# Side-chain swaps in a minibinder against a DUF2945 protein

The target is a DUF2945 domain-containing protein from Bdellovibrionota: MAAFKKNENVQWKYLGRPIYGKVEEVFFESITKTIKGKKITRNGSKEKPAYLVKSEAGNIALKLETELEKVMKSSAKTPRVFAKD

The starting design is a helical minibinder of 93 residues: SDEEAAAAMEATAKAEAEALKAARPELSQEQIDDFYDNLLFKLHTSRMRTRMLSRGYSEAEVEAAINRIAQEVHDNGADAMSAIFLKRMRQIQ

Structure prediction before any mutation:
């Protein structure tokens, strides 16, 4: 069974830092998607699914189950040093 | 100047990526690009951390700032990294 389901809040790593988003789709097979003009492949299986995930800004990524963690929040908090505008 | 520092850091990261490529010809261009991006990010964050700490920000505030910038780089692409850091460095009081 998949560890994560559609709409679940998850995080993954980029540049050693958390990126927050949600699961959009689960794949129990190898999947290739074109993302920002590049073909990205993740070799999902029934034992270790692949996931389409979407960040707060709407950017998509393909991730294996081992690359995701369940989290309680859906986005990074804006630091006070970078006051919102 | 921050712009001169960013150019120097980009030159450093480029030189190190080229050295890695020469030393490890089996690595794909994607692996070399990832190395460049990670190194450039570390150089920028080191400089930003030093400034923030000198201005009295806490370690927790530094970590939050770094995490926010990583999100912005993810969202805008690695080619925008130096521009994002330059913008954010100007906001540090």
């Amino acid at each position: 069974m998949a560890a994560f389901k559609k709409n679940e809040n998850v995080q993954w790593k980029y540049l050693g830092r958390p990126i927050y988003g949600k699961v959009e789709e689960v794949f129990f097979e190898s999947i290739t998607k074109t993302i920002k003009g590049k073909k990205i492949t993740r070799n999902g299986s029934k034992e270790k699914p692949a996931y389409l995930v979407k960040s707060e800004a709407g950017n998509i990524a393909l991730k294996l189950e081992t690359e995701l963690e369940k989290v309680m929040k859906s986005s990074a908090k804006t630091p006070r040093v970078f006051a919102k505008d | 100047s921050d712009e001169e520092a960013a150019a120097a850091m980009e030159a450093t990261a480029k030189a190190e990526a080229e050295a890695l490529k020469a030393a490890r010809p089996e690595l794909s261009q994607e692996q070399i690009d990832d190395f460049y991006d990670n190194l450039l990010f570390k150089l920028h964050t080191s400089r930003m951390r030093t400034r923030m700490l000198s201005r009295g920000y806490s370690e927790a505030e530094v970590e939050a700032a770094i995490n926010r910038i990583a999100q912005e780089v993810h969202d805008n692409g690695a080619d925008a990294m130096s521009a994002i850091f330059l913008k954010r460095m100007r906001q540090i009081q």

The site combines the target's strands, which carry Tyr14, Arg17, Ile19 and Asn59, with a loop near its C-terminus, which carries Pro79, Val81 and Phe82. The binder meets this surface mainly through helix 3, assisted by helices 2 and 4.

All structures and binding effects here are computed, and none has been tested by experiment. Each trial modifies the template, meaning the best design so far, and is compared with it.

## Trial 1: N38D and H74F

Owing to N38D and H74F, the complex is predicted to strengthen. In helix 3, the binder's His74 lies against target Tyr14 and Ile19 and makes a backbone hydrogen bond to Lys36. Phenylalanine loses that bond but also reaches target Trp12, Ser55, Asn59 and Ala61, suggesting that a larger nonpolar ring suits this partly aromatic patch.

Binder position 38, in helix 2, only grazes target Leu15 in either form, while binder Glu61 gains a salt bridge to target Arg80. The swaps are not tested separately, and both enter the template.

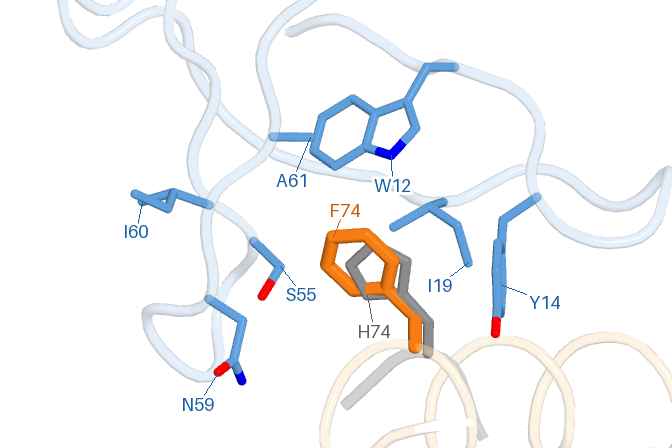
H74F, with the old side chain in gray, the new one in orange, and target residues including Trp12, Tyr14 and Ile19 in blue. Dashes in these pictures mark polar contacts in a single prediction; the description keeps to bonds found in a majority of the models.

## Trial 2: D38G and E63V

D38G with E63V: no appreciable change in predicted binding. Valine removes the salt bridge from binder Glu63, in helix 3, to target Arg17, which also loses its hydrogen bond with binder Asn67. Binder Arg49 no longer sits near that arginine, so reduced repulsion may compensate. Position 38 stays marginal, and neither swap is kept.

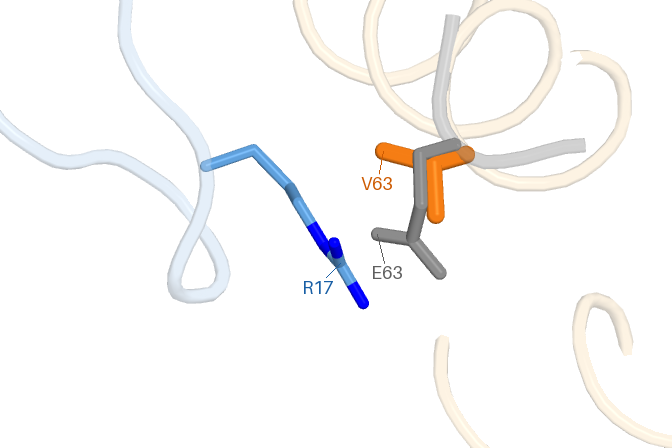
E63V beside target Arg17.

## Trial 3: R88G

For the R88G variant, the predicted affinity declines. Binder Arg88, in helix 4, rests against target Phe82 and forms a salt bridge with Asp85. Glycine leaves only a faint contact with Phe82, and binder Arg68 loses its hydrogen bond to target Thr78. Glycine's flexibility may also loosen the helix, so the lost contacts need not be the cause. The template keeps Arg88.

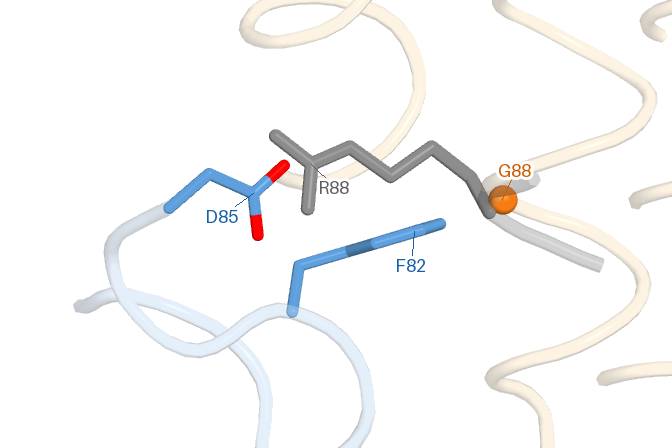
R88G with target Phe82 and Asp85.

## Trial 4: D37S and D75S

One would expect the D37S/D75S variant to bind about as tightly as the template. In helix 3, Ser75 gives up aspartate's contacts with target Ser55 and Ala57 but hydrogen-bonds to Lys36 and Asn59, plausibly an even exchange. Binder position 37 only brushes target Leu15 before and after. Neither swap is retained.

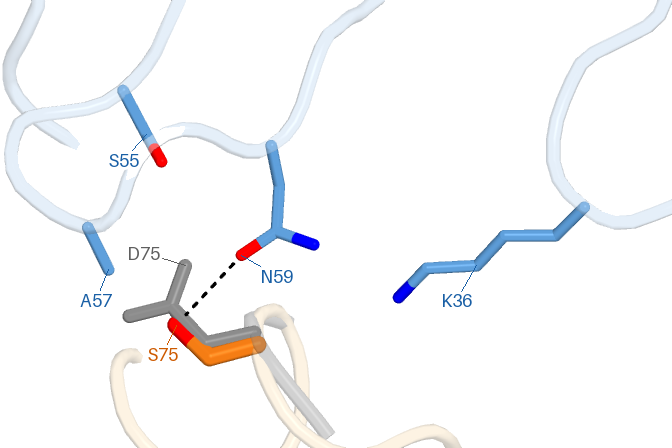
D75S among target Lys36, Ser55, Ala57 and Asn59.

## Trial 5: I66V

With I66V, the modeled complex stays about as stable as before. Both side chains lean from helix 3 onto target Arg17, so isoleucine's extra carbon appears dispensable. Binder Arg49 is no longer close to Arg17, while binder Lys87 loses a salt bridge to target Asp85. The template is unchanged.

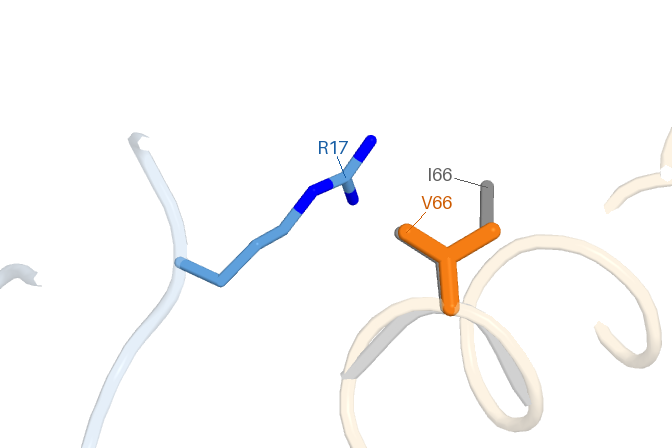
I66V against target Arg17.

## Trial 6: E63Q and I69V

E63Q with I69V: essentially the same predicted binding. Glutamine replaces the salt bridge to target Arg17 with a hydrogen bond, and the like charge of binder Arg49 again recedes. Further along helix 3, Val69 preserves the contact with target Phe82. Both swaps seem to conserve enough of the original chemistry, but neither is adopted.

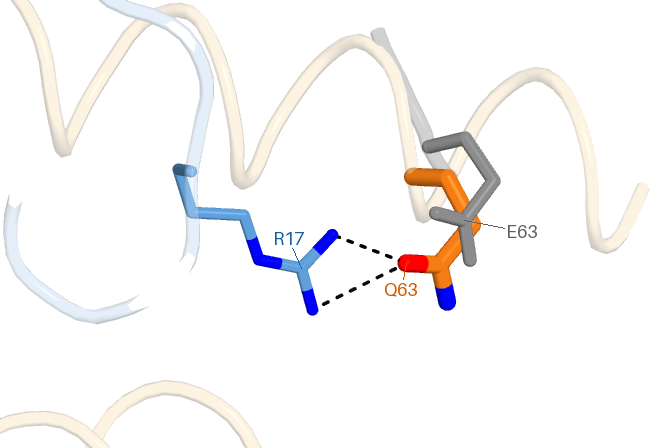
E63Q next to target Arg17.

## Trial 7: E72K and G77S

For the E72K/G77S variant, the computed affinity holds steady. Binder Glu72, in helix 3, lies near the like charge of target Asp85, whereas lysine touches that residue and hydrogen-bonds to its backbone. Losing the bridge from binder Glu61 to target Arg80 may cancel any benefit, and packing around target Val81 and Phe82 also shifts. Binder loop position 77 still only skims target Lys36. The template stands.

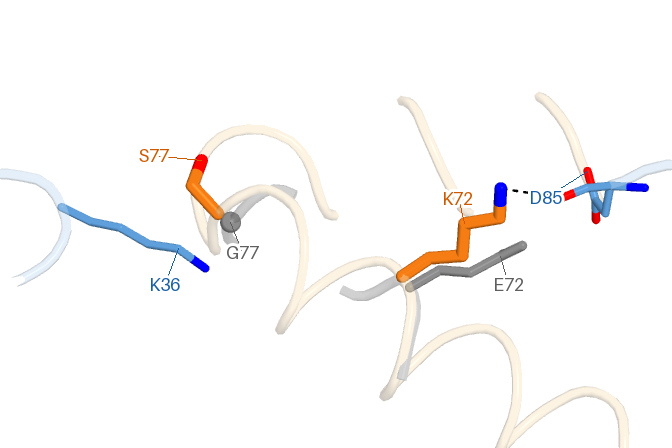
E72K and G77S with target Lys36 and Asp85.

## Trial 8: D75M and R88L

One would expect the D75M/R88L variant to bind more weakly than the template. Methionine keeps contact with target Ala57 and Asn59 but loses the hydrogen bond to Ser55. Leucine still meets target Phe82 but cannot form a salt bridge with Asp85. Binder Met52 and Arg68 also lose contacts with the target's C-terminal loop. The cost cannot be assigned to either swap, and both are dropped.

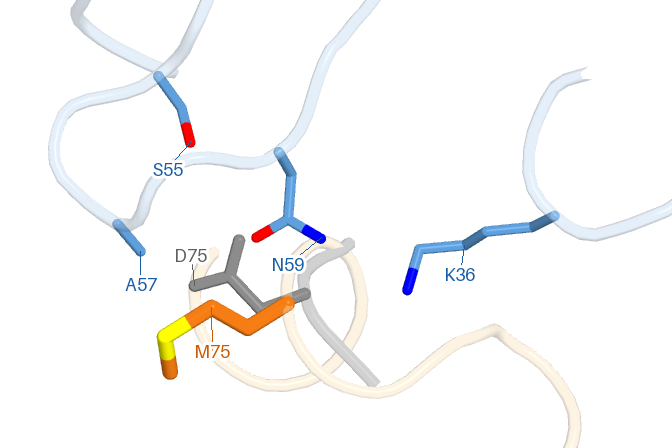
D75M among target Lys36, Ser55, Ala57 and Asn59.

## Trial 9: N67D

After N67D, the complex is predicted to hold much as before. This helix 3 position trades a hydrogen bond to target Arg17 for a salt bridge and stays against Pro18. The cost of stripping water from a charge may offset the gain, as may the lost bridge between binder Lys87 and target Asp85. The template keeps Asn67.

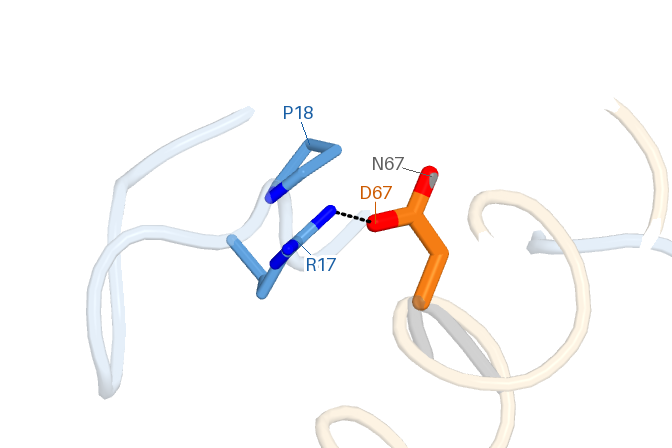
N67D beside target Arg17 and Pro18.

## Trial 10: Q71R

Q71R: a better binder, by prediction. Arginine preserves glutamine's contact with target Ile19 and extends from helix 3 to target Ala76 and the backbone of Lys77, where it makes a hydrogen bond. Its length probably helps it engage strand and loop together. Elsewhere, binder Asp75 settles against target Asn59, while helix 4 loses some contact with target Asp85. Q71R joins the template.

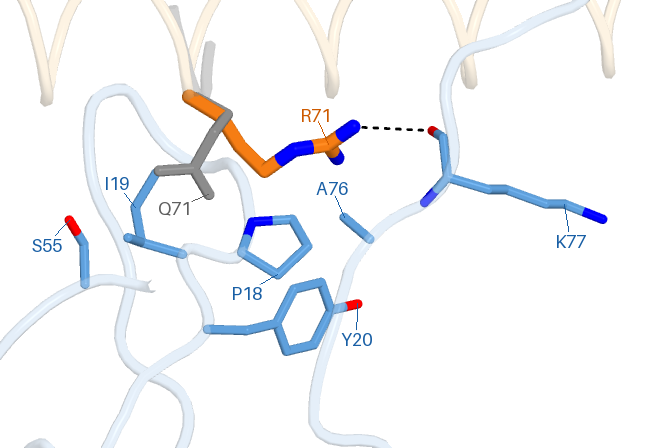
Q71R with target residues including Ile19, Ala76 and Lys77.

## Trial 11: A65M and R88Y

For the A65M/R88Y variant, the modeled affinity falls. Both positions still touch target Phe82, but tyrosine forfeits the salt bridge to target Asp85. Phe82 gains binder Met52 and Tyr57 as neighbors while losing Arg68 and Ile69, which suggests that the new side chains disturb the loop's fit along helix 3. Their separate effects are unknown, and neither is kept.

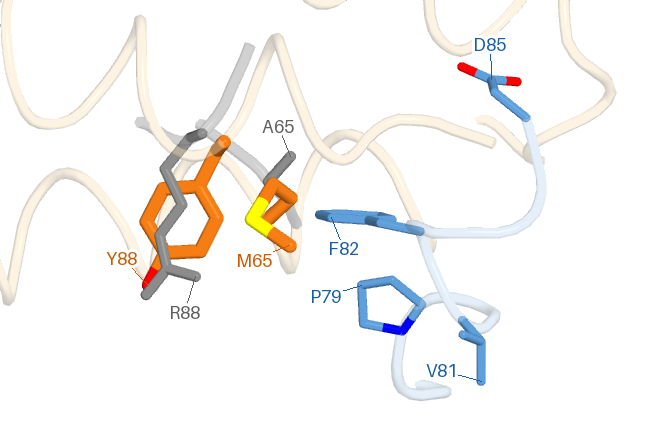
A65M and R88Y near target Pro79, Val81, Phe82 and Asp85.

## Trial 12: R68N

One would expect the R68N variant to bind roughly as tightly as the template. From helix 3, Arg68 reaches target Thr78, Pro79, Phe82 and Asp85, but the shorter asparagine retains only Pro79. Binder Arg71 also loses its bond to target Lys77. New contacts may compensate: binder Glu30 meets target Ile40, and binder Gln91 bonds to the backbone of target Phe82. Arg68 stays.

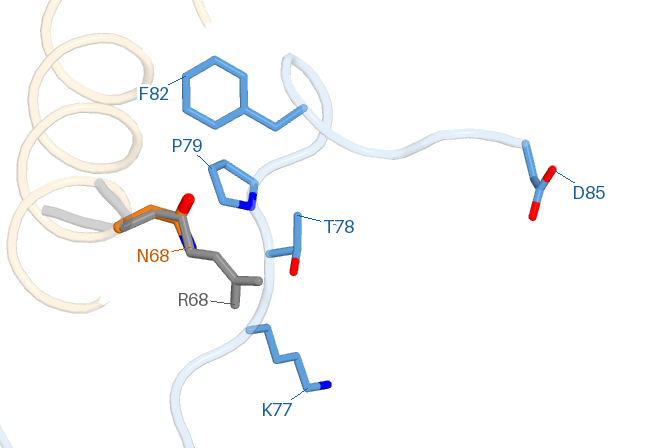
R68N alongside target Thr78, Pro79, Phe82 and Asp85.

## Trial 13: E63D and F74L

Owing to E63D and F74L, the complex is predicted to weaken greatly. The shorter Asp63 loses the bridge to target Arg17 and finds no stable partner. Leu74 keeps target Tyr14, Ile19 and Asn59 but releases Trp12, Ser55 and Ala61. Binder Arg68 also lets go of target Thr78 and Pro79.

Earlier variants tolerate losing the Glu63 bridge, so poorer filling of the aromatic patch is a plausible explanation, though this paired trial cannot establish it. Both swaps are discarded.

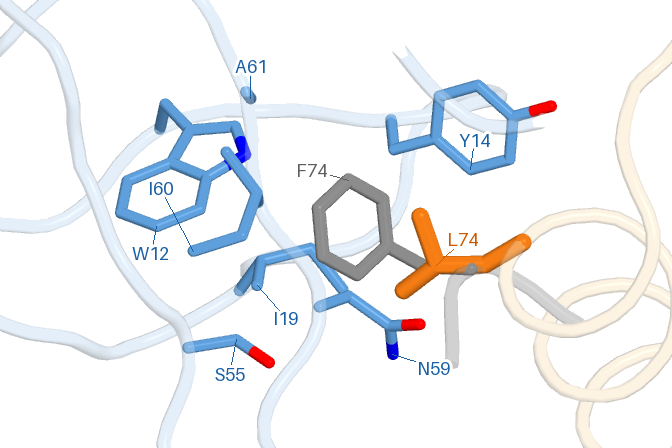
F74L among target residues including Trp12, Tyr14, Ile19 and Ala61.

## Trial 14: M52V

M52V: no real change in computed binding. Valine still reaches target Val81 from helix 2, so a smaller hydrophobic group seems sufficient. Other contacts come and go, with binder Met48 meeting target Phe82 and binder Glu30 losing a salt bridge to target Arg42. The template retains Met52.

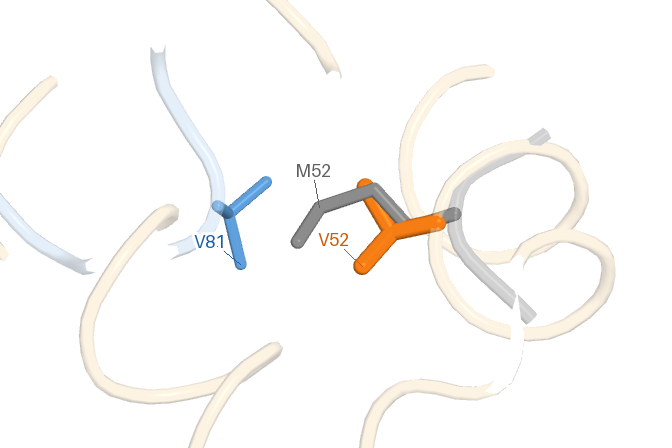
M52V against target Val81.

## Trial 15: D75E and R88E

For the D75E/R88E variant, the predicted affinity improves. Glu75 keeps aspartate's hydrogen bonds to target Lys36, Ser55 and Asn59, while Glu88 gives up target Phe82 and Asp85 and makes no lasting contact. In helix 2, binder Glu30 gains contact with target Ile40 and a hydrogen bond to the backbone of Thr41, but binder Asp33 loses its salt bridge to target Lys38. These mixed changes do not clearly explain the gain. Both swaps enter the template.

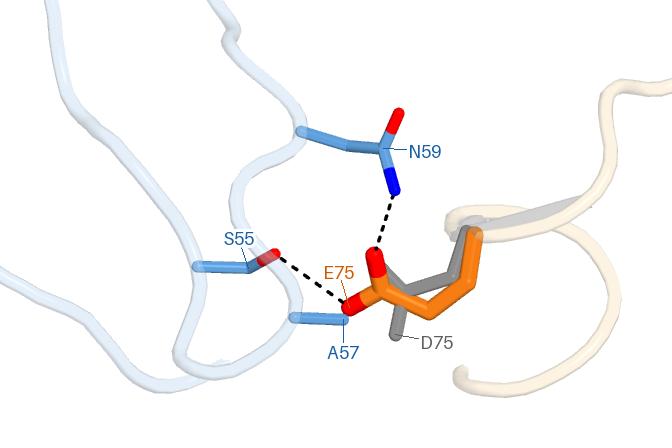
D75E with target Ser55, Ala57 and Asn59.

## Trial 16: A70I

One would expect the A70I variant to bind far more weakly than the template. Binder Ala70, in helix 3, sits directly against target Arg17, and there may be no room for a branched side chain. The variant cannot be placed reliably on the target, so its contacts are unknown and crowding remains an inference. Ala70 is retained.

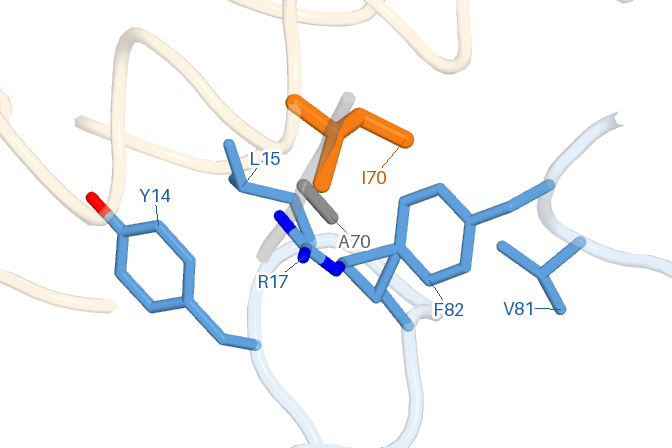
A70I with target Tyr14, Leu15, Arg17, Val81 and Phe82.

## Trial 17: A78R and Q91E

Owing to A78R and Q91E, the modeled complex weakens. Both helix 4 positions begin at the fringe of the interface, and Glu91 remains there. Arg78 brings a positive charge near target Lys38, which may repel it. Binder Asp33 regains its bridge to that lysine, but binder Glu30 loses target Ile40 and Thr41. Neither swap is tested alone or carried forward.

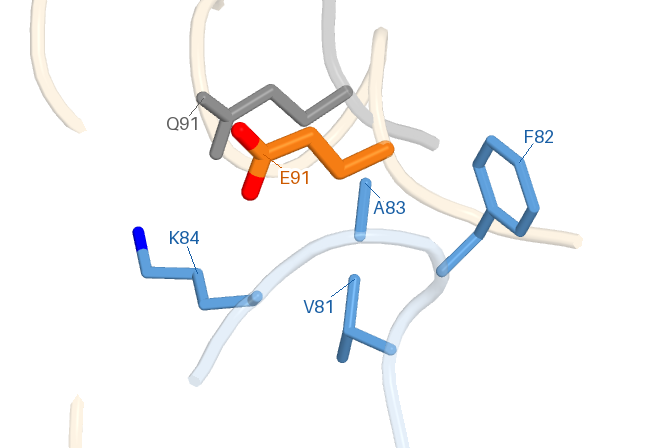
Q91E near target Val81, Phe82, Ala83 and Lys84.

## Trial 18: A64M

A64M: predicted binding is about the same. Binder Ala64, in helix 3, scarcely reaches target Thr78, whereas methionine lies against target Val81. The added nonpolar contact may be too modest to repay the cost of ordering a flexible side chain. The template is unchanged.

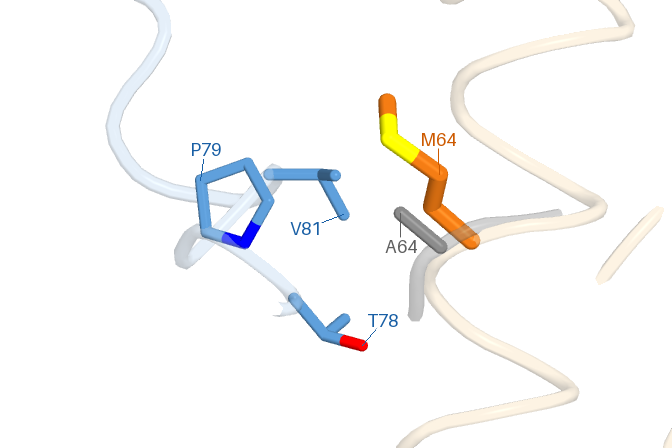
A64M beside target Thr78, Pro79 and Val81.

## The resulting design

The best design overall carries N38D, Q71R, H74F, D75E and R88E: SDEEAAAAMEATAKAEAEALKAARPELSQEQIDDFYDDLLFKLHTSRMRTRMLSRGYSEAEVEAAINRIAREVFENGADAMSAIFLKEMRQIQ

It is predicted to bind far better than the starting design, and its interface is modeled with confidence.

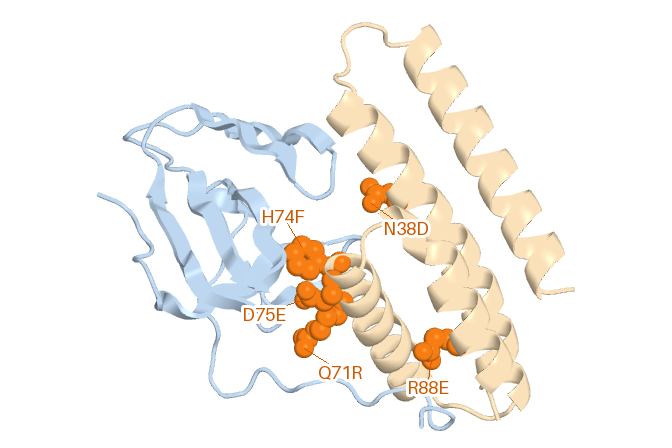
The whole final complex, with the target in pale blue, the binder in pale orange and the side chains that differ from the start as orange spheres.

## What this target wants from a binder

The predictions favor an interface built on helix 3. The preferred designs spread an aromatic ring from position 74 across target Trp12, Tyr14 and Ile19, and use arginine at 71, the only swap to help on its own. Position 70 is best left as alanine against target Arg17. At 75, a polar side chain suits target Ser55 and Asn59, with glutamate favored in combination with R88E.

Helix 2 supports this core in the final model. Its Glu30 and Asp37 pair with target Arg42 and Lys38, while its Phe41 and Met52 cover target Leu15 and Val81. Valine is tolerated at binder positions 52, 66 and 69, and a salt bridge from position 63 appears optional.

The predictions argue most strongly against isoleucine at 70 and against F74L combined with E63D. They also disfavor glycine at 88, the hydrophobic pairs D75M/R88L and A65M/R88Y, and A78R/Q91E, which places a positive charge beside target Lys38.